# Minibinder mutations against a Ktedonobacteria GntR-type domain

The target is an HTH GntR-type domain-containing protein from Ktedonobacteria.

Target sequence: MEAPLLMLNQASPVPPYEQIRLQIQSLIASGRLVAGDFLPSVRQLGRDLGVAPNTVVRAYSELEQGHWITTVPRRGVMVAAHPPVMMPEERARNLGVAVHELLVKAHQMGASLEEIYQEVERQAGMLQFHARQ

Starting minibinder: MSEEEEKKMYRDLADELLEQFARAAAALGDGAGSPFTEESRELLRRAIVNEDPEALRGFLDAMQDAPEEVREYIASVLRIESPDLDYADAFDAR

Folding the sequences together gives this model.
């Protein structure tokens, strides 16, 4: 994982451990993390995100209880072989929450809707979003 | 960032985990002579702060007499934090 694996929003009412869990679930469900991929260690992710290690432990524990990840002795934590499937309604809801948070921040900056659309197009090009509509 | 700050952070983690484990054990019954003695607590602190597999094995040995549900909970948390150890033999009673 070379791009930022996760990005915590300190202004969000969602606790950090839940943000970590939800973002990892989304990366798995979208295929950005695939079965057999290793996640960062608790220590590495805690340092990368600037959170207490127990925050990462809790997030990983919940992911394992949900069968999204598993531990491999002497190798670490990896994506499960057959992770749960995210239902379309849940995917749509998660996308809506992400867009709402974006729009709130952009509004606070004084950005116009046109500026937001232009930046979305620029970012999508950099992330290689494919036009599959 | 500093070595001292990082050790404190992981010592705090160890203490938080010990509190959670002791609470789970207490909820399942009052075991007189709780396995969370000063000695066993220090083993877990050493295991986590220093990434010491011998100390970790010592802690798990001290937990052998805890109820099965408590042992399973402890293993489930520690294998995530310290995946470099093989937990298969620590609580093998099956």
């Amino acid at each position: 994982m070379e791009a930022p694996l996760l990005m915590l929003n300190q202004a969000s009412p969602v606790p950090p451990y839940e943000q970590i869990r939800l973002q990892i679930q989304s990366l798995i469900a979208s295929g950005r993390l695939v079965a057999g991929d290793f996640l960062p260690s608790v220590r590495q992710l805690g340092r990368d995100l600037g959170v207490a290690p127990n925050t990462v432990v809790r997030a990983y524990s919940e992911l394992e209880q949900g069968h999204w990840i598993t531990t491999v002795p002497r190798r670490g934590v990896m994506v499960a072989a057959h992770p749960p499937v995210m239902m379309p309604e849940e995917r749509a809801r998660n996308l809506g929450v992400a867009v709402h948070e974006l729009l709130v921040k952009a509004h606070q900056m004084g950005a116009s809707l046109e500026e937001i659309y232009q930046e979305v197009e620029r970012q999508a090009g950099m992330l290689q979003f494919h036009a599959r509509q | 960032m500093s070595e001292e700050e990082e050790k404190k952070m992981y010592r705090d983690l160890a203490d938080e985990l010990l509190e959670q484990f002791a609470r789970a054990a207490a909820a399942l019954g009052d075991g007189a002579g709780s396995p969370f003695t000063e000695e066993s607590r220090e083993l877990l602190r050493r295991a986590i702060v220093n990434e010491d597999p011998e100390a970790l094995r010592g802690f798990l040995d001290a937990m052998q007499d805890a109820p099965e549900e408590v042992r399973e909970y402890i293993a489930s948390v520690l294998r995530i934090e310290s995946p470099d150890l093989d937990y298969a033999d620590a609580f093998d009673a099956r």

None of these binders was made or assayed, so every structure and effect on binding is a prediction.

## 1. Y10V+E16N

In the binder's first helix, Y10 rests against target R43 and P53, and E16 hydrogen-bonds to target N54. The mutant is expected to reduce affinity sharply, and the starting design remains the parent sequence. No reliable binding mode emerges. Valine may be too small to replace the ring, and asparagine too short to reach the target, but their effects cannot be separated.

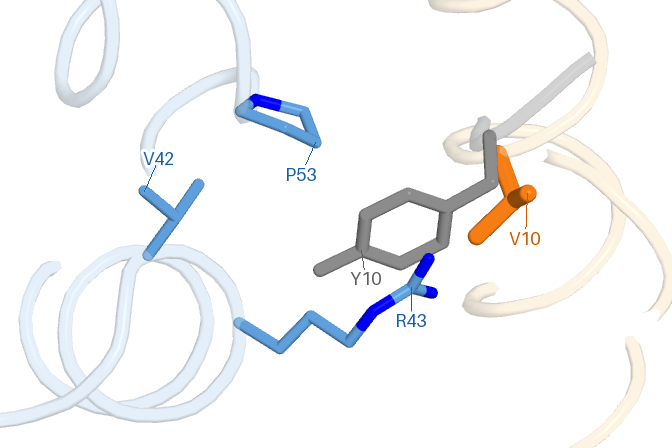
Y10V, overlaid on the earlier pose, with target V42, R43 and P53 (old side chain gray, new orange, target blue). Here and below, any dashes link polar atoms that lie close in one sampled model; the text counts only contacts that most of the models share.

## 2. L17R+P83Q

Binder L17, in helix 1, grazes target N54. P83, in the loop after helix 4, lies against target G76 and makes a backbone-to-backbone hydrogen bond with target R74. Predicted binding is much weaker, so neither mutation is kept. The complex is too uncertain to yield contacts. Losing proline may loosen the loop, or arginine may be unwelcome near an arginine-rich surface.

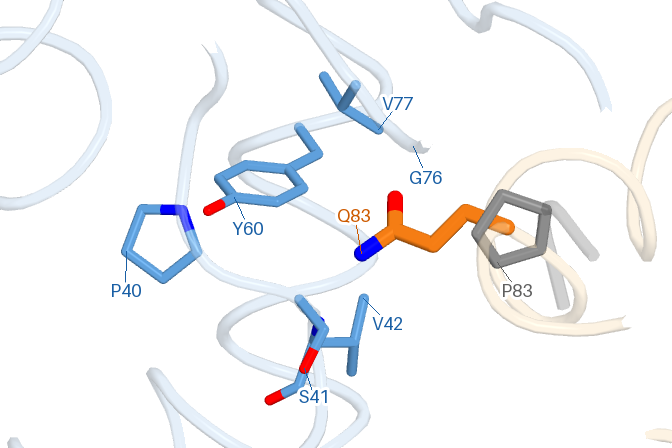
P83Q with target P40, S41, V42, Y60, G76 and V77.

## 3. L17K+E81Q+D84N

Binder L17 brushes target N54, and loop residue D84 brushes target R74. E81, in helix 4, forms a salt bridge with target R43 and lies against target V57. The combination is computed to be highly unfavorable and is dropped. It has no dependable placement on the target. As in the previous mutant, position 17 becomes positive, a possible common cause that neither mutant isolates.

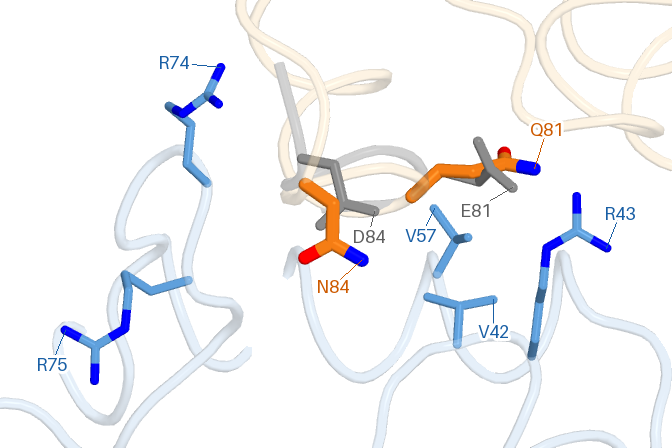
E81Q and D84N with target V42, R43, V57, R74 and R75.

## 4. Y10K+L18F

Both mutations fall in binder helix 1, where Y10 covers target R43 and P53 and L18 has no persistent target contact. Predicted affinity is far lower, and the parent sequence stands. The binder's position is unresolved. Lysine probably suits this site poorly, replacing a flat ring with a positive charge beside an arginine, although the bulkier F18 could also disturb the binder's fold.

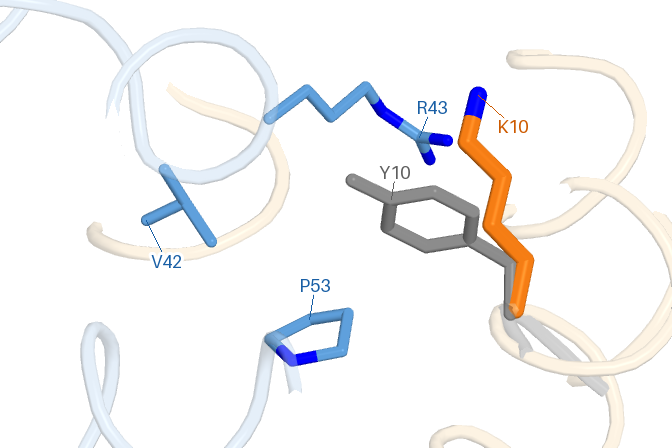
Y10K, overlaid on the earlier pose, with target V42, R43 and P53.

## 5. I48T+V77L+D84A

Binder I48, in helix 2, shares a backbone hydrogen bond with target R43. Binder V77, in helix 4, just reaches target V57, and D84 skims target R74. These mutations are predicted to weaken binding greatly and are discarded. No trustworthy complex results, and the original contacts do not explain why. Threonine retains the backbone groups, so any harm at position 48 may come through altered helix packing.

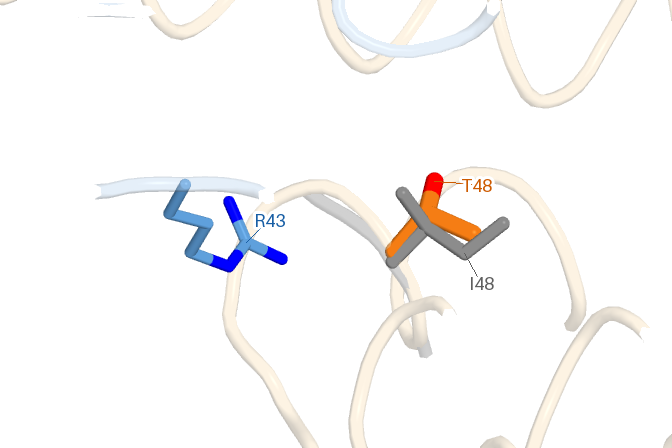
I48T with target R43.

## 6. M1P+D84N

M1, at the binder's N-terminus, makes no lasting target contact, while D84 lightly touches target R74. The pair is expected to enhance affinity, and this mutant becomes the parent sequence. P1 still has no steady partner and N84 still only grazes target R74, leaving the gain unexplained. Position 84 apparently can do without a negative charge, which makes D84N a less likely cause of the loss in mutant 3.

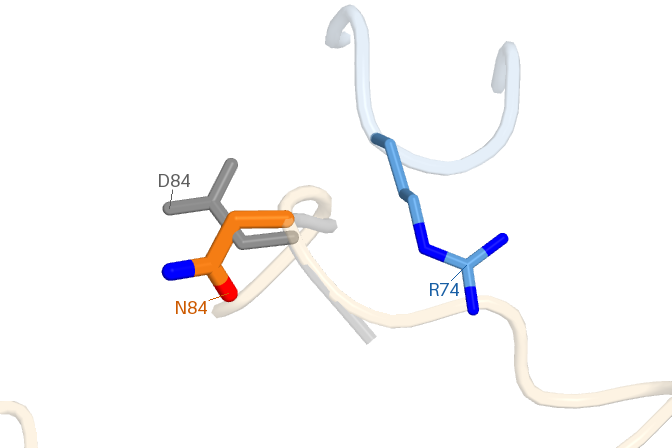
D84N with target R74.

## 7. L17V+V77D

Binder L17 and V77 are hydrophobic helix residues in marginal contact with target N54 and V57, respectively. Predicted binding is far weaker, and both mutations are set aside. The mutant cannot be placed with confidence. Valine and aspartate both favor helices less than leucine does, and D77 would put a charge near a nonpolar target side chain, so folding or burial of charge could be responsible.

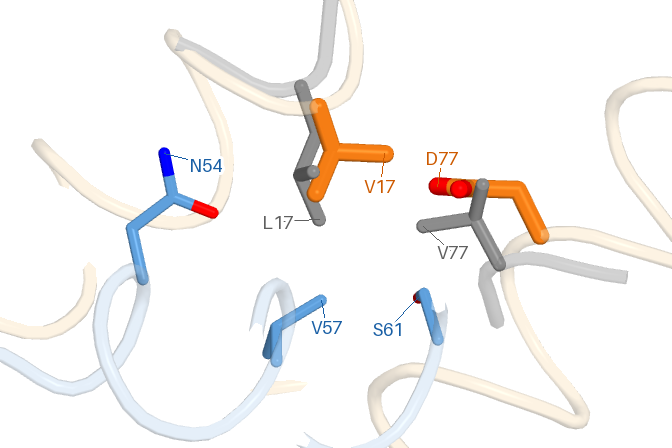
V77D and L17V, overlaid on the earlier pose, with target N54, V57 and S61.

## 8. Y10D+L17V+V77D

This mutant combines the previous pair, beside target N54 and V57, with replacement of the binder tyrosine that rests on target R43 and P53. Predicted affinity is much lower than for the parent sequence, which is retained. Again there is no clear binding mode. Aspartate might in principle pair with target R43, but it does not rescue the other mutations, and it offers little surface for the target's proline.

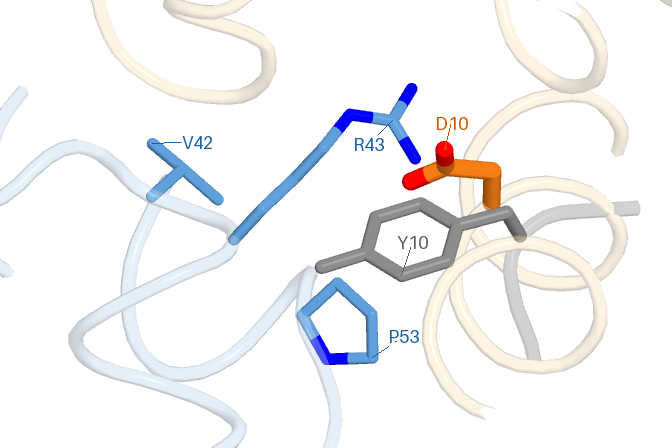
Y10D, overlaid on the earlier pose, with target V42, R43 and P53.

## 9. Y10D+V77D

Here binder L17 stays, while Y10, against target R43 and P53, and V77, at the edge of target V57, both become aspartate. The result is computed to be strongly unfavorable and is not carried forward. With the complex still undefined, L17V is evidently not needed for the loss. V77D is common to mutants 7 through 9, but always accompanies another plausibly harmful mutation.

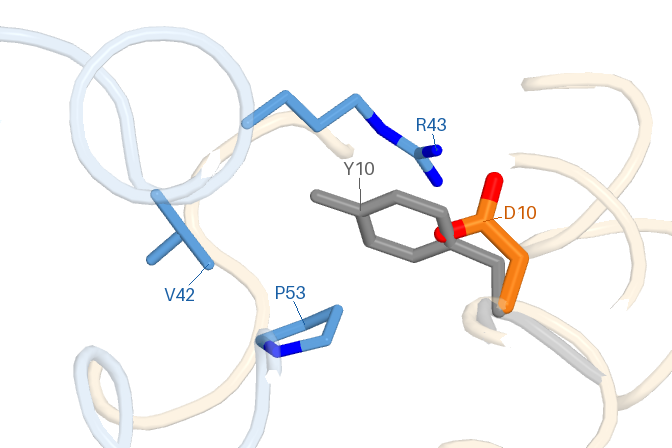
Y10D, overlaid on the earlier pose, beside target V42, R43 and P53.

## 10. E6Q+Y10D+S76R

In binder helix 1, E6 contacts target R47 and forms a salt bridge with it, and Y10 lies on target R43 and P53. Binder S76, in helix 4, is barely in reach of target E64. The mutations are expected to reduce affinity severely, leaving the parent sequence unchanged. No credible pose is found. That has now happened with valine, lysine and aspartate at position 10, suggesting that the ring matters, though removal of the E6 charge may contribute.

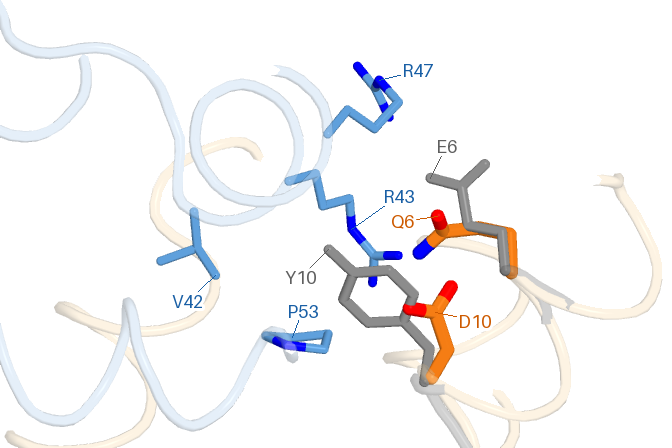
Y10D and E6Q, overlaid on the earlier pose, with target V42, R43, R47 and P53.

## 11. L13V+E81I

Binder L13, in helix 1, sits against target P53 and N54, while E81 pairs with target R43 and touches target V57. Predicted affinity is lower, and the mutant is not adopted. V13 keeps the leucine's partners and I81 still meets target V57, but the salt bridge disappears, as does a hydrogen bond from binder R79 to target T71. Polar interactions are lost without replacement, and two beta-branched residues may also fit their helices less well.

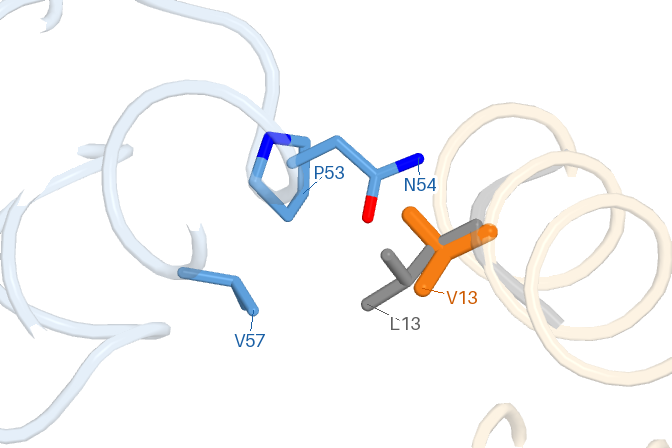
L13V with target P53, N54 and V57.

## 12. Y10L+P83V

Binder Y10 contacts target R43 and P53, and P83 lies on target G76 with its backbone bonded to that of target R74. The pair is predicted to weaken binding substantially, so the parent sequence is kept. The mutant finds no well-defined position. Hydrophobicity alone seems insufficient at one or both sites: leucine lacks tyrosine's flat face, and valine cannot constrain a loop as proline does.

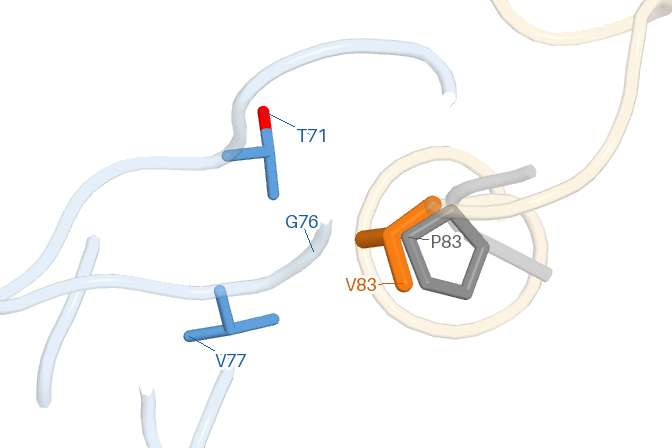
P83V with target T71, G76 and V77.

## 13. I48H+E51S

Both binder residues engage target R43, I48 through a backbone hydrogen bond and E51, in the following loop, through close contact and a salt bridge. Predicted binding is much weaker, and neither mutation is retained. The modelled complex is unreliable. Serine is too short and too neutral to replace glutamate, and histidine may shift the end of helix 2, so the pocket around this arginine plausibly comes apart.

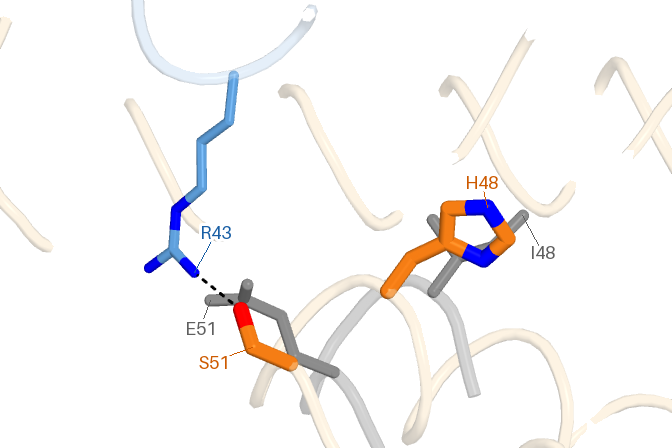
E51S and I48H with target R43.

## 14. L13Q+E81Q+N84E

Binder L13 makes nonpolar contact with target P53 and N54. E81 forms its salt bridge with target R43 beside target V57, and N84 grazes target R74. This combination is computed to be favorable and becomes the new parent sequence.

Q13 preserves the leucine's contacts and adds hydrogen bonding to target N54, including a bond involving backbone. Binder L17 now also settles against that asparagine. Q81 only brushes target V42, R43 and V57, and E84 remains peripheral to target R74. Glutamine at position 13 is the likeliest contributor, since it has both a nonpolar stem and an amide tip, but it is not tested alone. The E81 salt bridge is dispensable in this background.

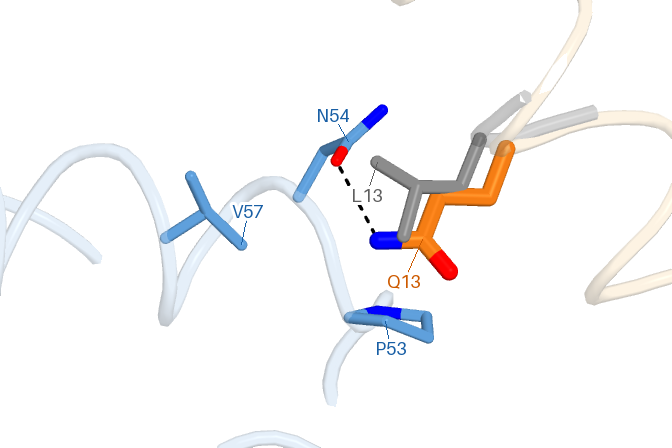
L13Q with target P53, N54 and V57.

## 15. E6Q+Q13L+A66V

Binder E6 pairs with target R47, Q13 lies on target P53 and hydrogen-bonds to target N54, and loop residue A66 has no regular target contact. Predicted affinity falls far below that of the parent sequence, which stays in place.

Q6 loses its partner, V66 gains none, and L13 keeps the packing without the hydrogen bonds. Binder L17 leaves target N54, and binder R79 loses its salt bridge to target E64, which binder I80 now touches. Binder D86 moves from target P73 to R74. The lost polar contacts probably matter, and the distant changes suggest that the binder sits differently.

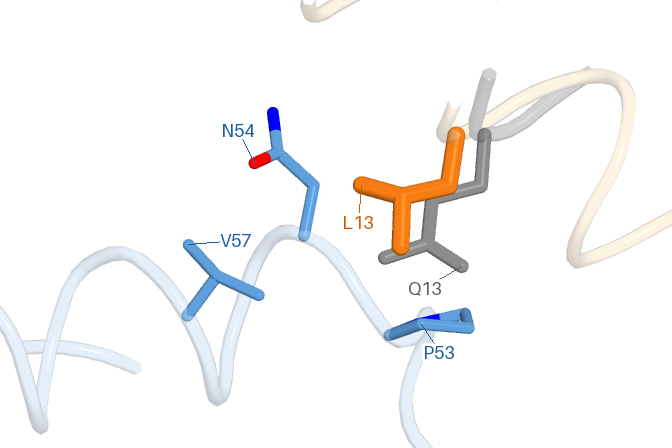
Q13L with target P53, N54 and V57.

## 16. Q20E+S76R

Binder Q20, in helix 1, has no sustained target contact, and S76 skims target E64. The mutations are predicted to strengthen binding, and both enter the parent sequence. E20 has no steady partner either, while R76 lightly touches target E64 and Q65. Arginine beside a glutamate could offer some electrostatic attraction, but no new salt bridge appears, and the contacts do not settle which mutation helps.

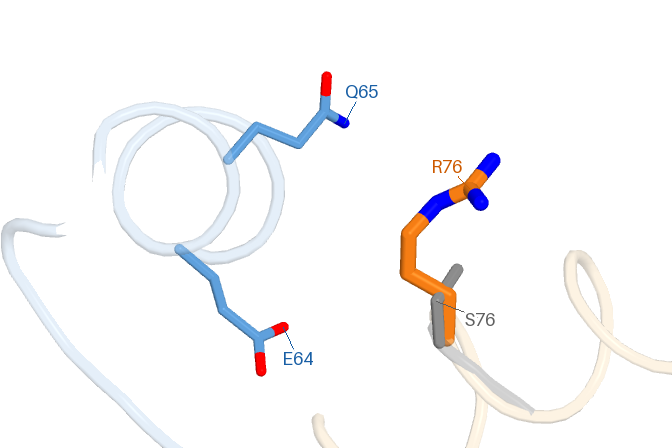
S76R with target E64 and Q65.

## 17. M9I+Q13L+E84N

Binder M9, in helix 1, rests on target P53, Q13 contacts that proline and hydrogen-bonds to target N54, and E84 grazes target R74. The mutant is expected to reduce affinity greatly and is not kept.

I9 and L13 maintain the packing, and N84 brushes target R74 and R75. Binder E6 and D86 gain salt bridges to target R47 and R74, respectively, and binder E20 gains a hydrogen bond to target N54. These apparently fail to offset the losses, which echo mutant 15: the Q13 hydrogen bonds, binder L17 on target N54, binder R79 with target E64, and binder D86 on target P73. The repetition implicates Q13L without isolating it.

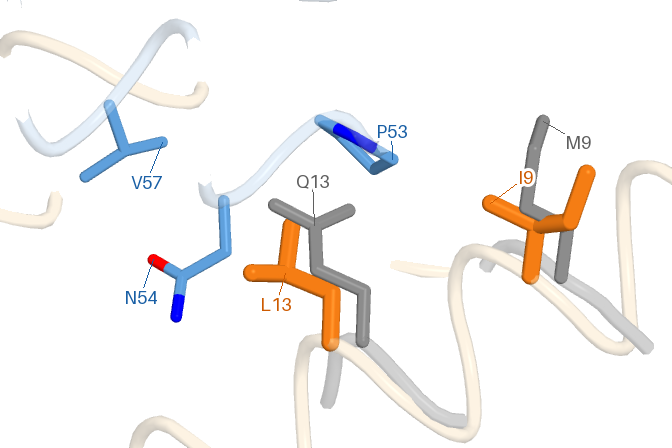
Q13L and M9I with target P53, N54 and V57.

## What the predictions favor

The best design is mutant 16, carrying M1P+L13Q+Q20E+S76R+E81Q+D84E relative to the start. Its interface is modelled with confidence, and its predicted binding is much stronger than the starting design's.

Final sequence: PSEEEEKKMYRDQADELLEEFARAAAALGDGAGSPFTEESRELLRRAIVNEDPEALRGFLDAMQDAPEEVREYIARVLRIQSPELDYADAFDAR

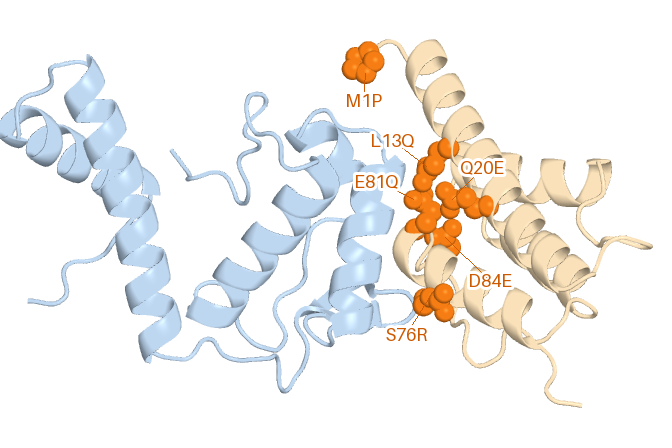
The final complex, with the target pale blue, the binder pale orange and side chains that differ from the start as orange spheres.

Around target P53 and N54, the predictions favor nonpolar packing combined with hydrogen bonding. Binder M9 and Y10 cover the proline, E16 and L17 meet the asparagine, and Q13 serves both. Target R43 appears to want an aromatic ring at binder position 10, a backbone hydrogen bond at 48 and an acid at 51, while a neutral amide is acceptable at 81.

Farther along, binder R79 supplies a positive charge for target E64 and lies on target T71, and I80 provides a hydrophobic surface for target Y60 and S61. Binder P83 sits on target G76 and pairs backbones with target R74, while D86 rests on target P73. Binder position 84 accepts an acid or an amide, and arginine is compatible at 76.

The predictions argue against replacing binder Y10, I48, E51 or P83, returning Q13 to leucine, or placing a positive charge at 17 or an aspartate at 77. Each caution rests on mutants with several mutations, so the individual effects remain inferred.